Interviewer: An aspartate sits in a loop of the target, surrounded by the antibody's lysines and hydroxyl groups. The target is the phage tail assembly chaperone TAC from Amphritea atlantica, and the binder is an Fv, numbered sequentially along each chain.

Target: MPLFDPKKTRLGKPVKKSFMGADVYILTGLNALQGIRFHEELAALDDKAEDFKVRYDAAVVKHRVVNAKGEPLYSDTVDELAKNHDSKLISQLCTVVLSAMDAPHQVGDAVKN

Starting Fv: VH: QVQLVQSGAEVKKPGASVKVSCKASGYFPPFYSFHWVRQAPGQGLEWIGKIKLRNGKTHFNQKFEDRATLTVDRSTSTVYMELSSLRSEDTAVYYCAKSSYLQPTYWGQGTTVTVSS VL: DIQMTQSPSSLSASVGDRVTITCRTSGNIGNFLAWYQQKPGKAPKLLIYNAFIRDDAVPSRFSGSGSGTDYTLTISSLQPEDFATYYCQHEFWSAWTFGGGTKVEIK

This is the structural model for those sequences.
């Protein structure tokens, strides 16, 4: 009977993707503090507002896009991202994030976070 | 890790009210919303409404707005749905569900409510 | 109000078949769409959320696709345990709406 490997509970590495000709890195899983911060930010959004989708995309990008060291790529608030950044580009980057969260349907699907 | 346990089956007469409980075990953070969904025999799923834990705000399917009440008791991690002025067509299994954006939704086991004279 | 049309309402299939179920919406729902499996006497079981993210322990033969107003659940090779009713569901503008369901039956 093999012993349980404690490394199996560790968070996976950020997933590398290409966006606008550059490397971006995606947190497909979050640690407990990151998760609380992300989900509390989403819960604070007004999901009846006309700008809900814009702010949702901004929140996903803010919390899940990192540099190669795993540090947030954007220091902006969700409000700043929604107001001062090109919404089409932020939405496209959000799509990159969401596509990275879907585990590939190939050999031995891994448990997603 | 997350379990939702609902109260037991209810038999009611037309005109009465029913109050169904949904107790969450463990993690009860304010970013979740609790939804109520019912399913009449042989029918599809019908959304009743939701309550946001963060601020207690509710949003209802217009069909139920006049008869449904959602409340939360944070000290017991329990959400309640009350449906008044019951009719035979309210006979259904009533489910609670806990959700947050970009997270999987967790469902309770269901509570059968039978309304008959 | 966003209307959802789920098709087909029922289908007959054999073990090993590829099964495709569609959900169309009257307006763009931004991938806020989920797929559920329900067996008689049981609560709905989440399969897919955000249009394409499989829930934990859901077999890889289930996949979700689509965007905007057109979404698809695919079962690549139907298994005996997959005979059930399937529902799409969206959450947009703070409300949930369910599709009418697709009953998958043994041929």
């Amino acid at each position: 009977m093999p012993l349980f490997d404690p490394k199996k509970t560790r968070l996976g590495k950020p997933v590398k993707k290409s966006f606008m000709g550059a490397d971006v890195y995606i947190l497909t899983g979050l640690n407990a503090l990151q998760g609380i911060r992300f989900h509390e930010e989403l819960a604070a959004l007004d999901d009846k507002a006309e700008d809900f989708k814009v702010r949702y995309d901004a929140a996903v990008v803010k919390h899940r896009v990192v540099n190669a060291k795993g540090e947030p790529l954007y220091s902006d608030t969700v409000d700043e991202l929604a107001k001062n950044h090109d919404s089409k580009l932020i939405s496209q980057l959000c799509t990159v994030v969401l596509s990275a969260m879907d585990a590939p349907h190939q050999v031995g699907d891994a448990v997603k976070n | 890790q997350v379990q939702l346990v609902q109260s037991g089956a209810e038999v009611k007469k037309p005109g009465a009210s029913v109050k169904v409980s949904c107790k969450a075990s463990g993690y009860f953070p304010p970013f979740y919303s609790f939804h109520w969904v019912r399913q009449a025999p042989g029918q599809g799923l019908e959304w009743i409404g939701k309550i946001k834990l963060r601020n207690g705000k509710t949003h209802f399917n217009q069909k139920f707005e006049d008869r449904a009440t959602l409340t939360v008791d944070r000290s017991t991690s329990t959400v309640y749905m009350e449906l008044s002025s019951l009719r035979s067509e309210d006979t259904a299994v009533y489910y609670c569900a806990k959700s947050s954006y970009l997270q999987p939704t967790y469902w309770g086991q269901g509570t059968t409510v039978t309304v008959s004279s | 109000d966003i209307q959802m049309t789920q098709s087909p309402s029922s289908l007959s299939a054999s073990v090993g078949d590829r099964v495709t179920i569609t959900c169309r919406t009257s307006g763009n729902i931004g991938n806020f769409l989920a797929w559920y499996q329900q067996k008689p006497g049981k609560a709905p079981k989440l399969l897919i959320y955000n249009a394409f993210i499989r829930d934990d322990a859901v077999p890889s033969r289930f996949s979700g696709s689509g965007s905007g107003t057109d979404y698809t659940l695919t079962i690549s090779s139907l298994q005996p345990e997959d005979f059930a009713t399937y529902y799409c569901q969206h959450e947009f503008w703070s409300a949930w709406t369910f599709g009418g369901g697709t009953k998958v039956e043994i041929k």

How is that aspartate held?

Designer: Target D47 forms salt bridges with heavy K50 and K52 and accepts hydrogen bonds from heavy Y101 and light S94. All structures and binding outcomes here are computed estimates, with nothing measured.

Interviewer: Take F to I at heavy position 31, in CDR-H1, where the ring rests on target H39 and E40.

Designer: Computed binding goes down sharply, and the mutant has no reliable pose. Isoleucine is hydrophobic too, but probably cannot replace a broad, flat ring against this helix.

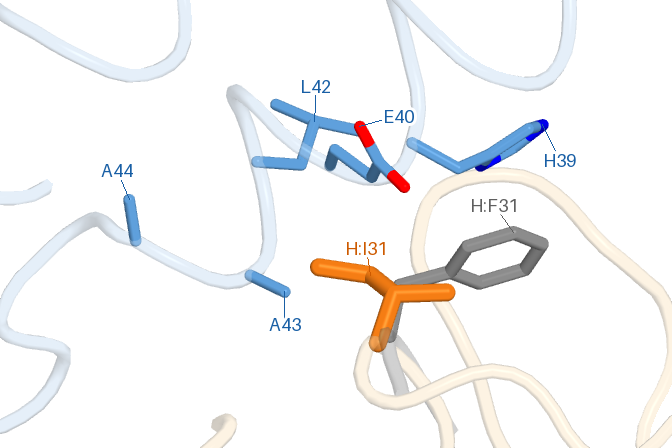
Heavy F to I at position 31, overlaid on the earlier pose near target H39 and E40, with the old side chain gray, the new one orange and target residues blue. Throughout, dashed lines are the polar contacts of just the one model drawn; a bond that most other predictions lack is treated as absent in the text.

Interviewer: What about G to W at light position 30, in CDR-L1? The glycine only grazes target K53.

Designer: Predicted affinity is higher, and this becomes the current lead. Tryptophan lies against K53, likely giving the lysine's long chain a surface that glycine cannot offer. Light R54 also gains a backbone hydrogen bond with target D102.

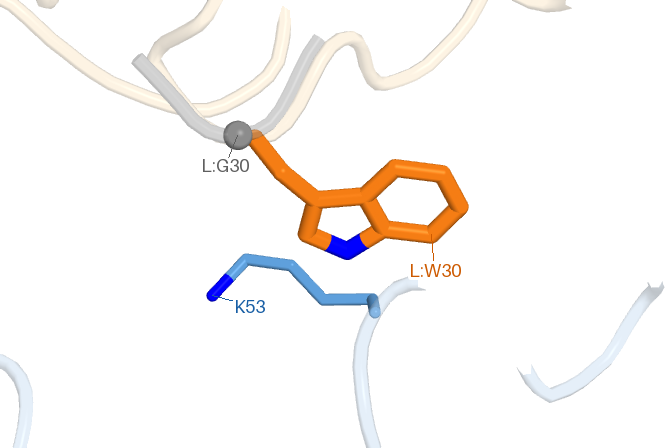
Light G to W at position 30, beside target K53.

Interviewer: In CDR-H3, heavy Q103 touches target H39 and hydrogen-bonds to it. What does Q to Y at position 103 do?

Designer: Computed binding is essentially unchanged, so the substitution is not kept. Tyrosine still contacts H39, without the hydrogen bond. New packing of heavy H59 on target K48 and heavy Y101 on target D47 may compensate.

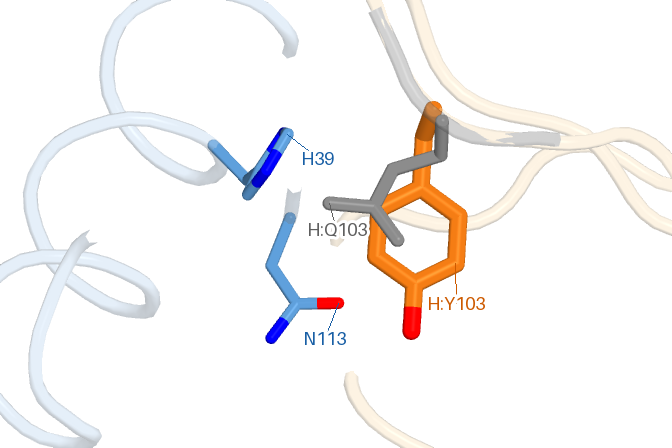
Heavy Q to Y at position 103, with target H39 and N113.

Interviewer: Suppose that substitution comes with Y to P at heavy position 101. Y101 bonds to target D47, packs against target F52 and Y56, and has a backbone hydrogen bond with H39.

Designer: The pair gives lower predicted affinity than the current lead. Proline keeps the backbone bond and meets target L42, but loses D47 and the aromatic contacts, while Y103 again only packs on H39. Removing Y101 is the likelier cause, since Y103 alone is neutral in this background.

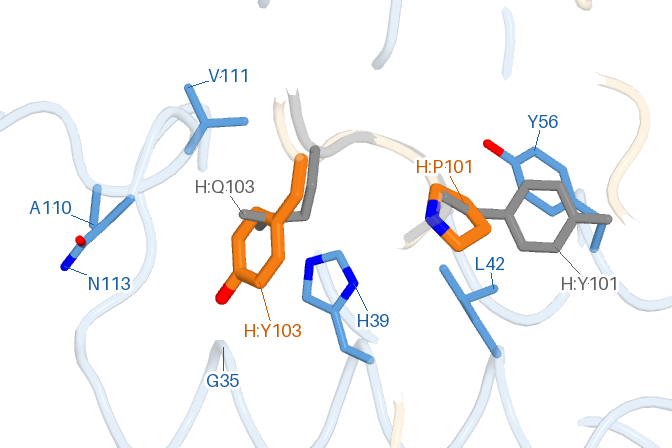
Heavy Y to P at position 101 and Q to Y at position 103, near target H39, L42 and Y56.

Interviewer: In light CDR-L2, take N to L at position 50 and I to L at position 53. N50 brushes target Y56 and L98, and I53 rests on target M101.

Designer: Computed binding goes down, and both are dropped. Light L50 only skims Y56, while L53 touches M101 and D102. Light R54 loses its backbone bond with D102, and heavy L102 its contact with Y56. The loop may sit less well, though neither substitution can be singled out.

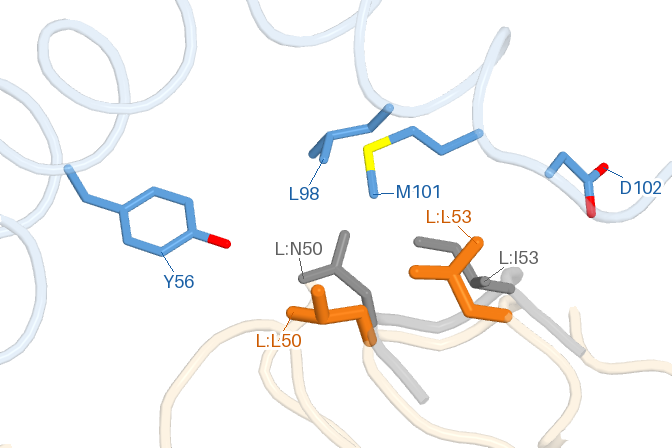
Light N to L at position 50 and I to L at position 53, with target Y56, L98, M101 and D102.

Interviewer: How about light N to Y at position 31 with light W to K at position 93? N31 has no consistent contact, and W93, in CDR-L3, lies against target K48 and A49.

Designer: Here computed binding goes up, and the current lead takes both substitutions. Light Y31 reaches target K53, Y56 and L98, whereas K93 hardly touches D47 and K48. The new ring plausibly helps by covering unused helical surface, but the two changes share the credit.

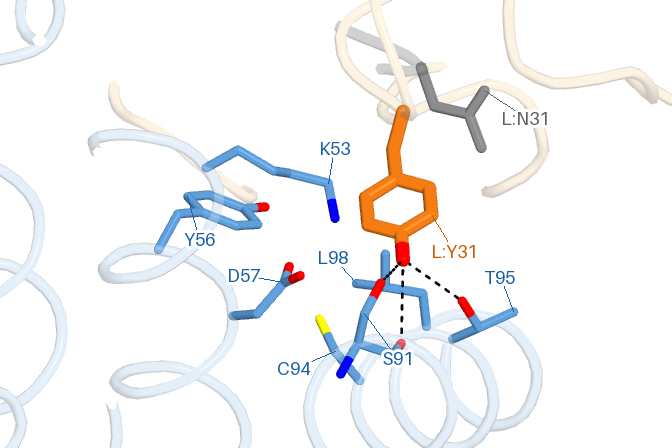
Light N to Y at position 31, facing target K53, Y56 and L98.

Interviewer: On that lead, consider heavy Y to P at position 101 with L to T at position 102. Y101 holds target D47, F52 and Y56, and heavy L102 sits against target F38, L98 and M101.

Designer: Predicted affinity is far lower, and no dependable pose emerges. Both side chains shrink, which probably leaves CDR-H3 too little to anchor it.

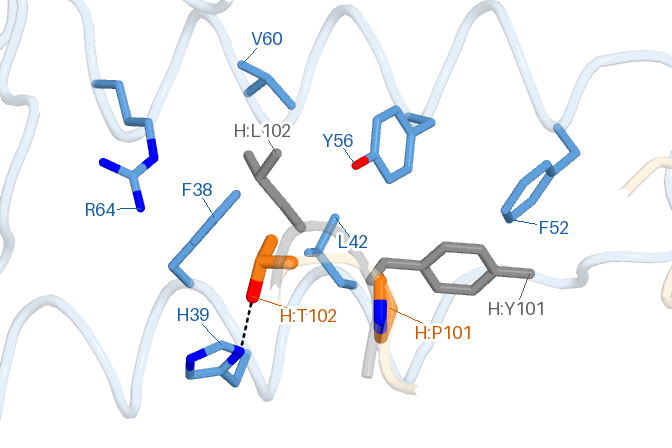
Heavy Y to P at position 101 and L to T at position 102, near target F38, F52 and Y56.

Interviewer: And heavy L to T at position 102 alone, facing the same F38, L98 and M101?

Designer: That is enough for computed binding to go down steeply, again with the pose uncertain. Threonine is shorter and carries a hydroxyl, likely a poor match for this greasy patch.

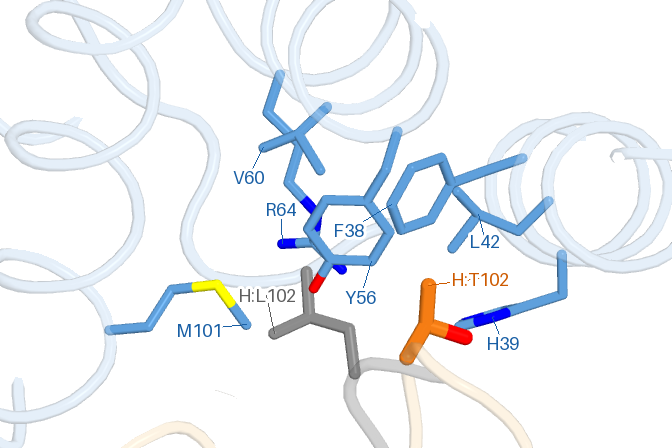
Heavy L to T at position 102, overlaid on the earlier pose near target F38 and M101.

Interviewer: Then the other half, heavy Y to P at position 101, replacing the side chain on D47, F52 and Y56?

Designer: It too has much lower predicted affinity. Proline touches target L42 and Y56 and makes a backbone bond with H39, but reaches neither D47 nor F52. Tyrosine seems suited to joining the charged loop to the aromatic patch, and proline may also constrain CDR-H3.

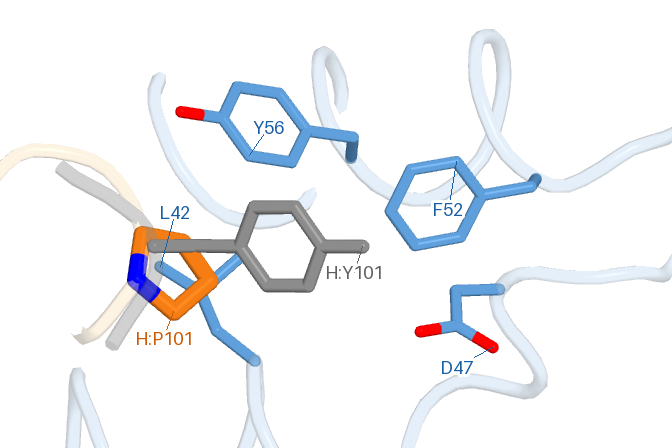
Heavy Y to P at position 101, with target L42, D47, F52 and Y56.

Interviewer: What if that proline accompanies S to G at light position 94? The serine bonds to target D47 and packs against D47 and K48.

Designer: Computed binding goes down a long way, with no trustworthy pose. Both hydroxyls serving D47 are gone, but proline alone is already very costly, so glycine's share is unclear.

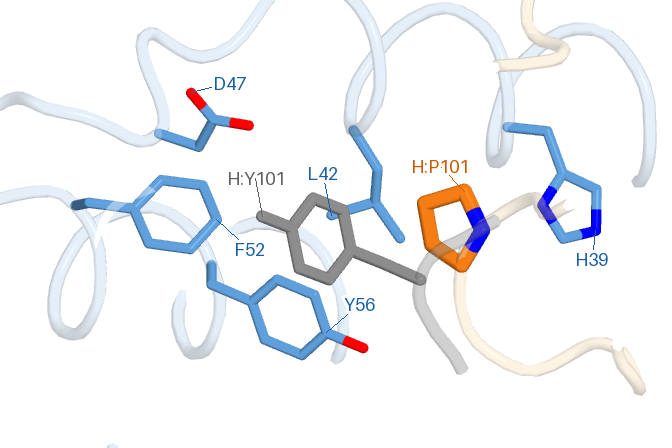
Heavy Y to P at position 101, near target H39, D47, F52 and Y56.

Interviewer: Take heavy Y to I at position 101 and L to M at position 102, again replacing the contacts with D47, F52 and Y56 and with F38, L98 and M101.

Designer: Predicted affinity ends up far lower. Methionine keeps leucine's partners, and isoleucine packs against target L42, F52 and Y56 but cannot bond to D47. Heavy R54 also leaves target A43 and A44. Hydrophobic contact alone may not suffice at position 101, though methionine could contribute to the loss.

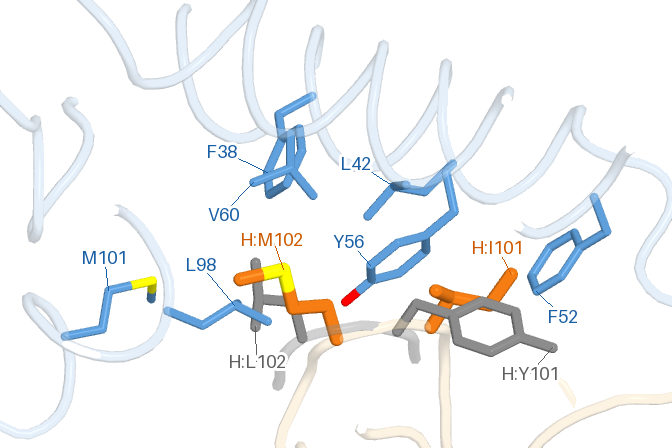
Heavy Y to I at position 101 and L to M at position 102, among target F38, F52, Y56 and M101.

Interviewer: How does heavy Q to Y at position 103 fare in the current lead, where glutamine still bonds to target H39?

Designer: This time computed binding goes down sharply, and the pose is unresolved. The same substitution is neutral before the changes at light positions 31 and 93, so tolerance appears to depend on background. The contacts do not explain why.

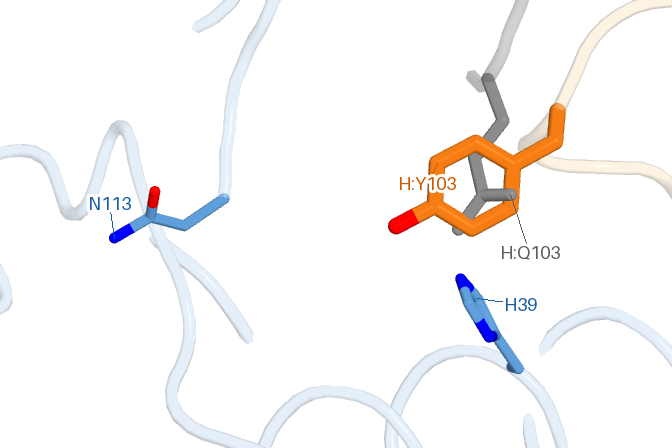
Heavy Q to Y at position 103, beside target H39 and N113.

Interviewer: What about light S to A at position 94, where serine bonds to target D47 and touches K48?

Designer: Predicted affinity stays about level, and the lead keeps serine. Alanine still packs against D47, without the bond or the K48 contact. Light E91 is no longer close to D47, and relief of that like-charge pairing may offset the loss.

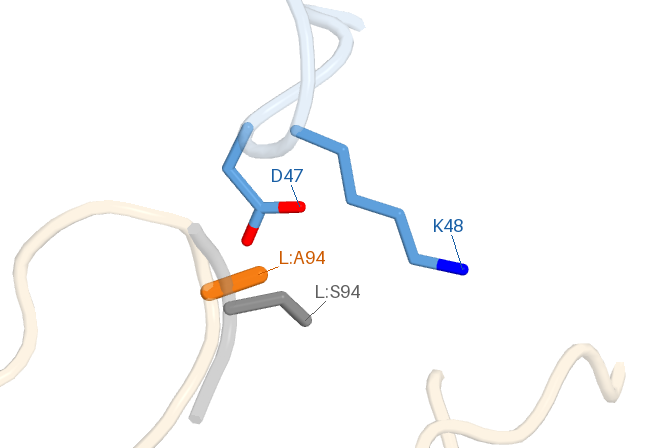
Light S to A at position 94, with target D47 and K48.

Interviewer: Light Y31 covers target K53, Y56 and L98. What happens with Y to H at position 31?

Designer: The mutant's predicted affinity is lower. Histidine touches the same residues, but light F52 loses target S99 and light I53 loses target D102. A smaller, more polar ring probably fits this surface less well.

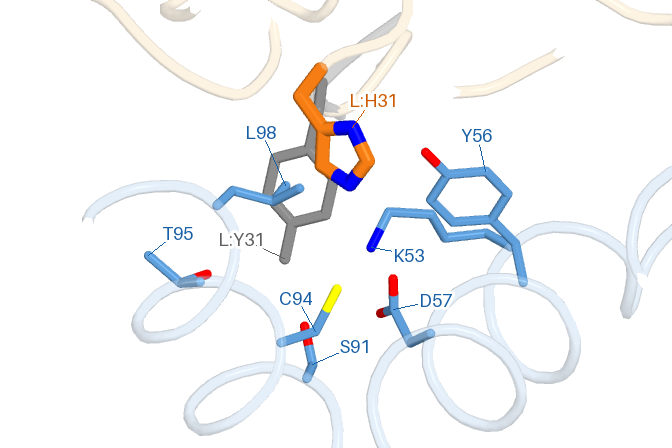
Light Y to H at position 31, facing target K53, Y56 and L98.

Interviewer: Now combine heavy F to I at position 31 with heavy Y to P at position 101, replacing the rings on target H39 and E40 and on D47, F52 and Y56.

Designer: Computed binding goes down heavily, leaving no credible pose. Each substitution is costly alone, and nothing suggests that one rescues the other.

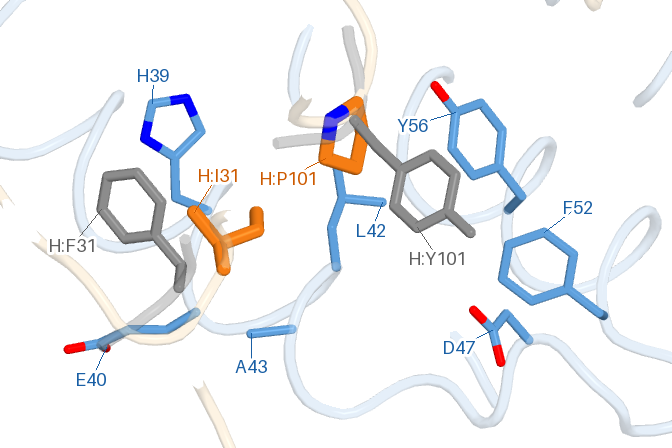
Heavy F to I at position 31 and Y to P at position 101, near target H39, E40, D47 and Y56.

Interviewer: H39 and E40 are polar. What does heavy F to N at position 31 do against them?

Designer: Predicted affinity is much lower. Asparagine makes only glancing contact with target H39 and A43. Since isoleucine also fares poorly, the ring's size and shape seem to matter more than matching polarity.

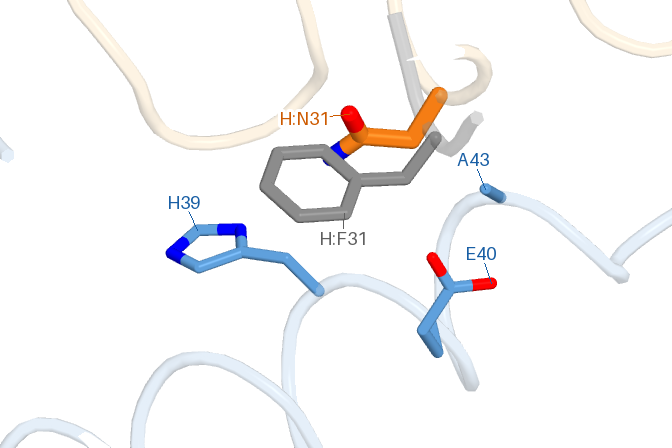
Heavy F to N at position 31, with target H39, E40 and A43.

Interviewer: Which design comes out best overall?

Designer: The one with light G to W at position 30, N to Y at position 31 and W to K at position 93. Its predicted affinity is far higher than the start's, and its modelled interface is confident.

Final Fv: VH: QVQLVQSGAEVKKPGASVKVSCKASGYFPPFYSFHWVRQAPGQGLEWIGKIKLRNGKTHFNQKFEDRATLTVDRSTSTVYMELSSLRSEDTAVYYCAKSSYLQPTYWGQGTTVTVSS VL: DIQMTQSPSSLSASVGDRVTITCRTSGNIWYFLAWYQQKPGKAPKLLIYNAFIRDDAVPSRFSGSGSGTDYTLTISSLQPEDFATYYCQHEFKSAWTFGGGTKVEIK

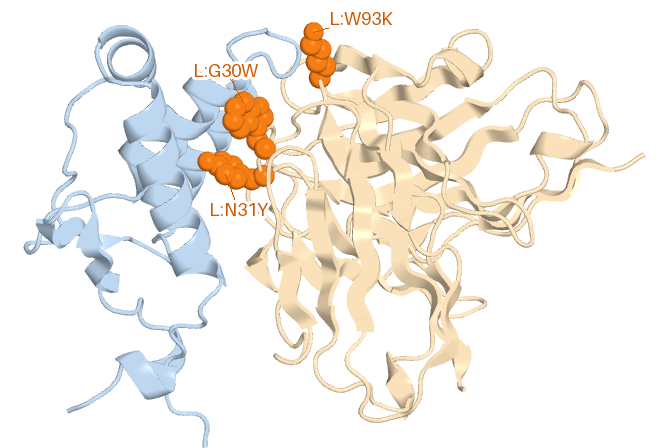
The final complex, target pale blue and binder pale orange, with side chains that differ from the start as orange spheres.

Interviewer: So what does this target want from a binder?

Designer: The predictions favor aromatic rings on its helices: heavy F31 against target H39 and E40, and light W30, Y31 and F32 over the surface around target K53 and Y56. Heavy position 101 favors tyrosine, which both bonds to target D47 and packs on F52 and Y56. Heavy position 102 needs a sizeable hydrophobic side chain such as leucine for target F38, L98 and M101, and glutamine is the safer choice at heavy 103. Heavy K50 and K52 pair with D47, though no mutant tests them, while the hydroxyl at light 94 appears dispensable.

The predictions argue against removing the rings at heavy 31 and 101, putting threonine at heavy 102 or histidine at light 31, and placing leucines together at light 50 and 53. They also warn against assuming that a substitution tolerated in one lead is tolerated in the next.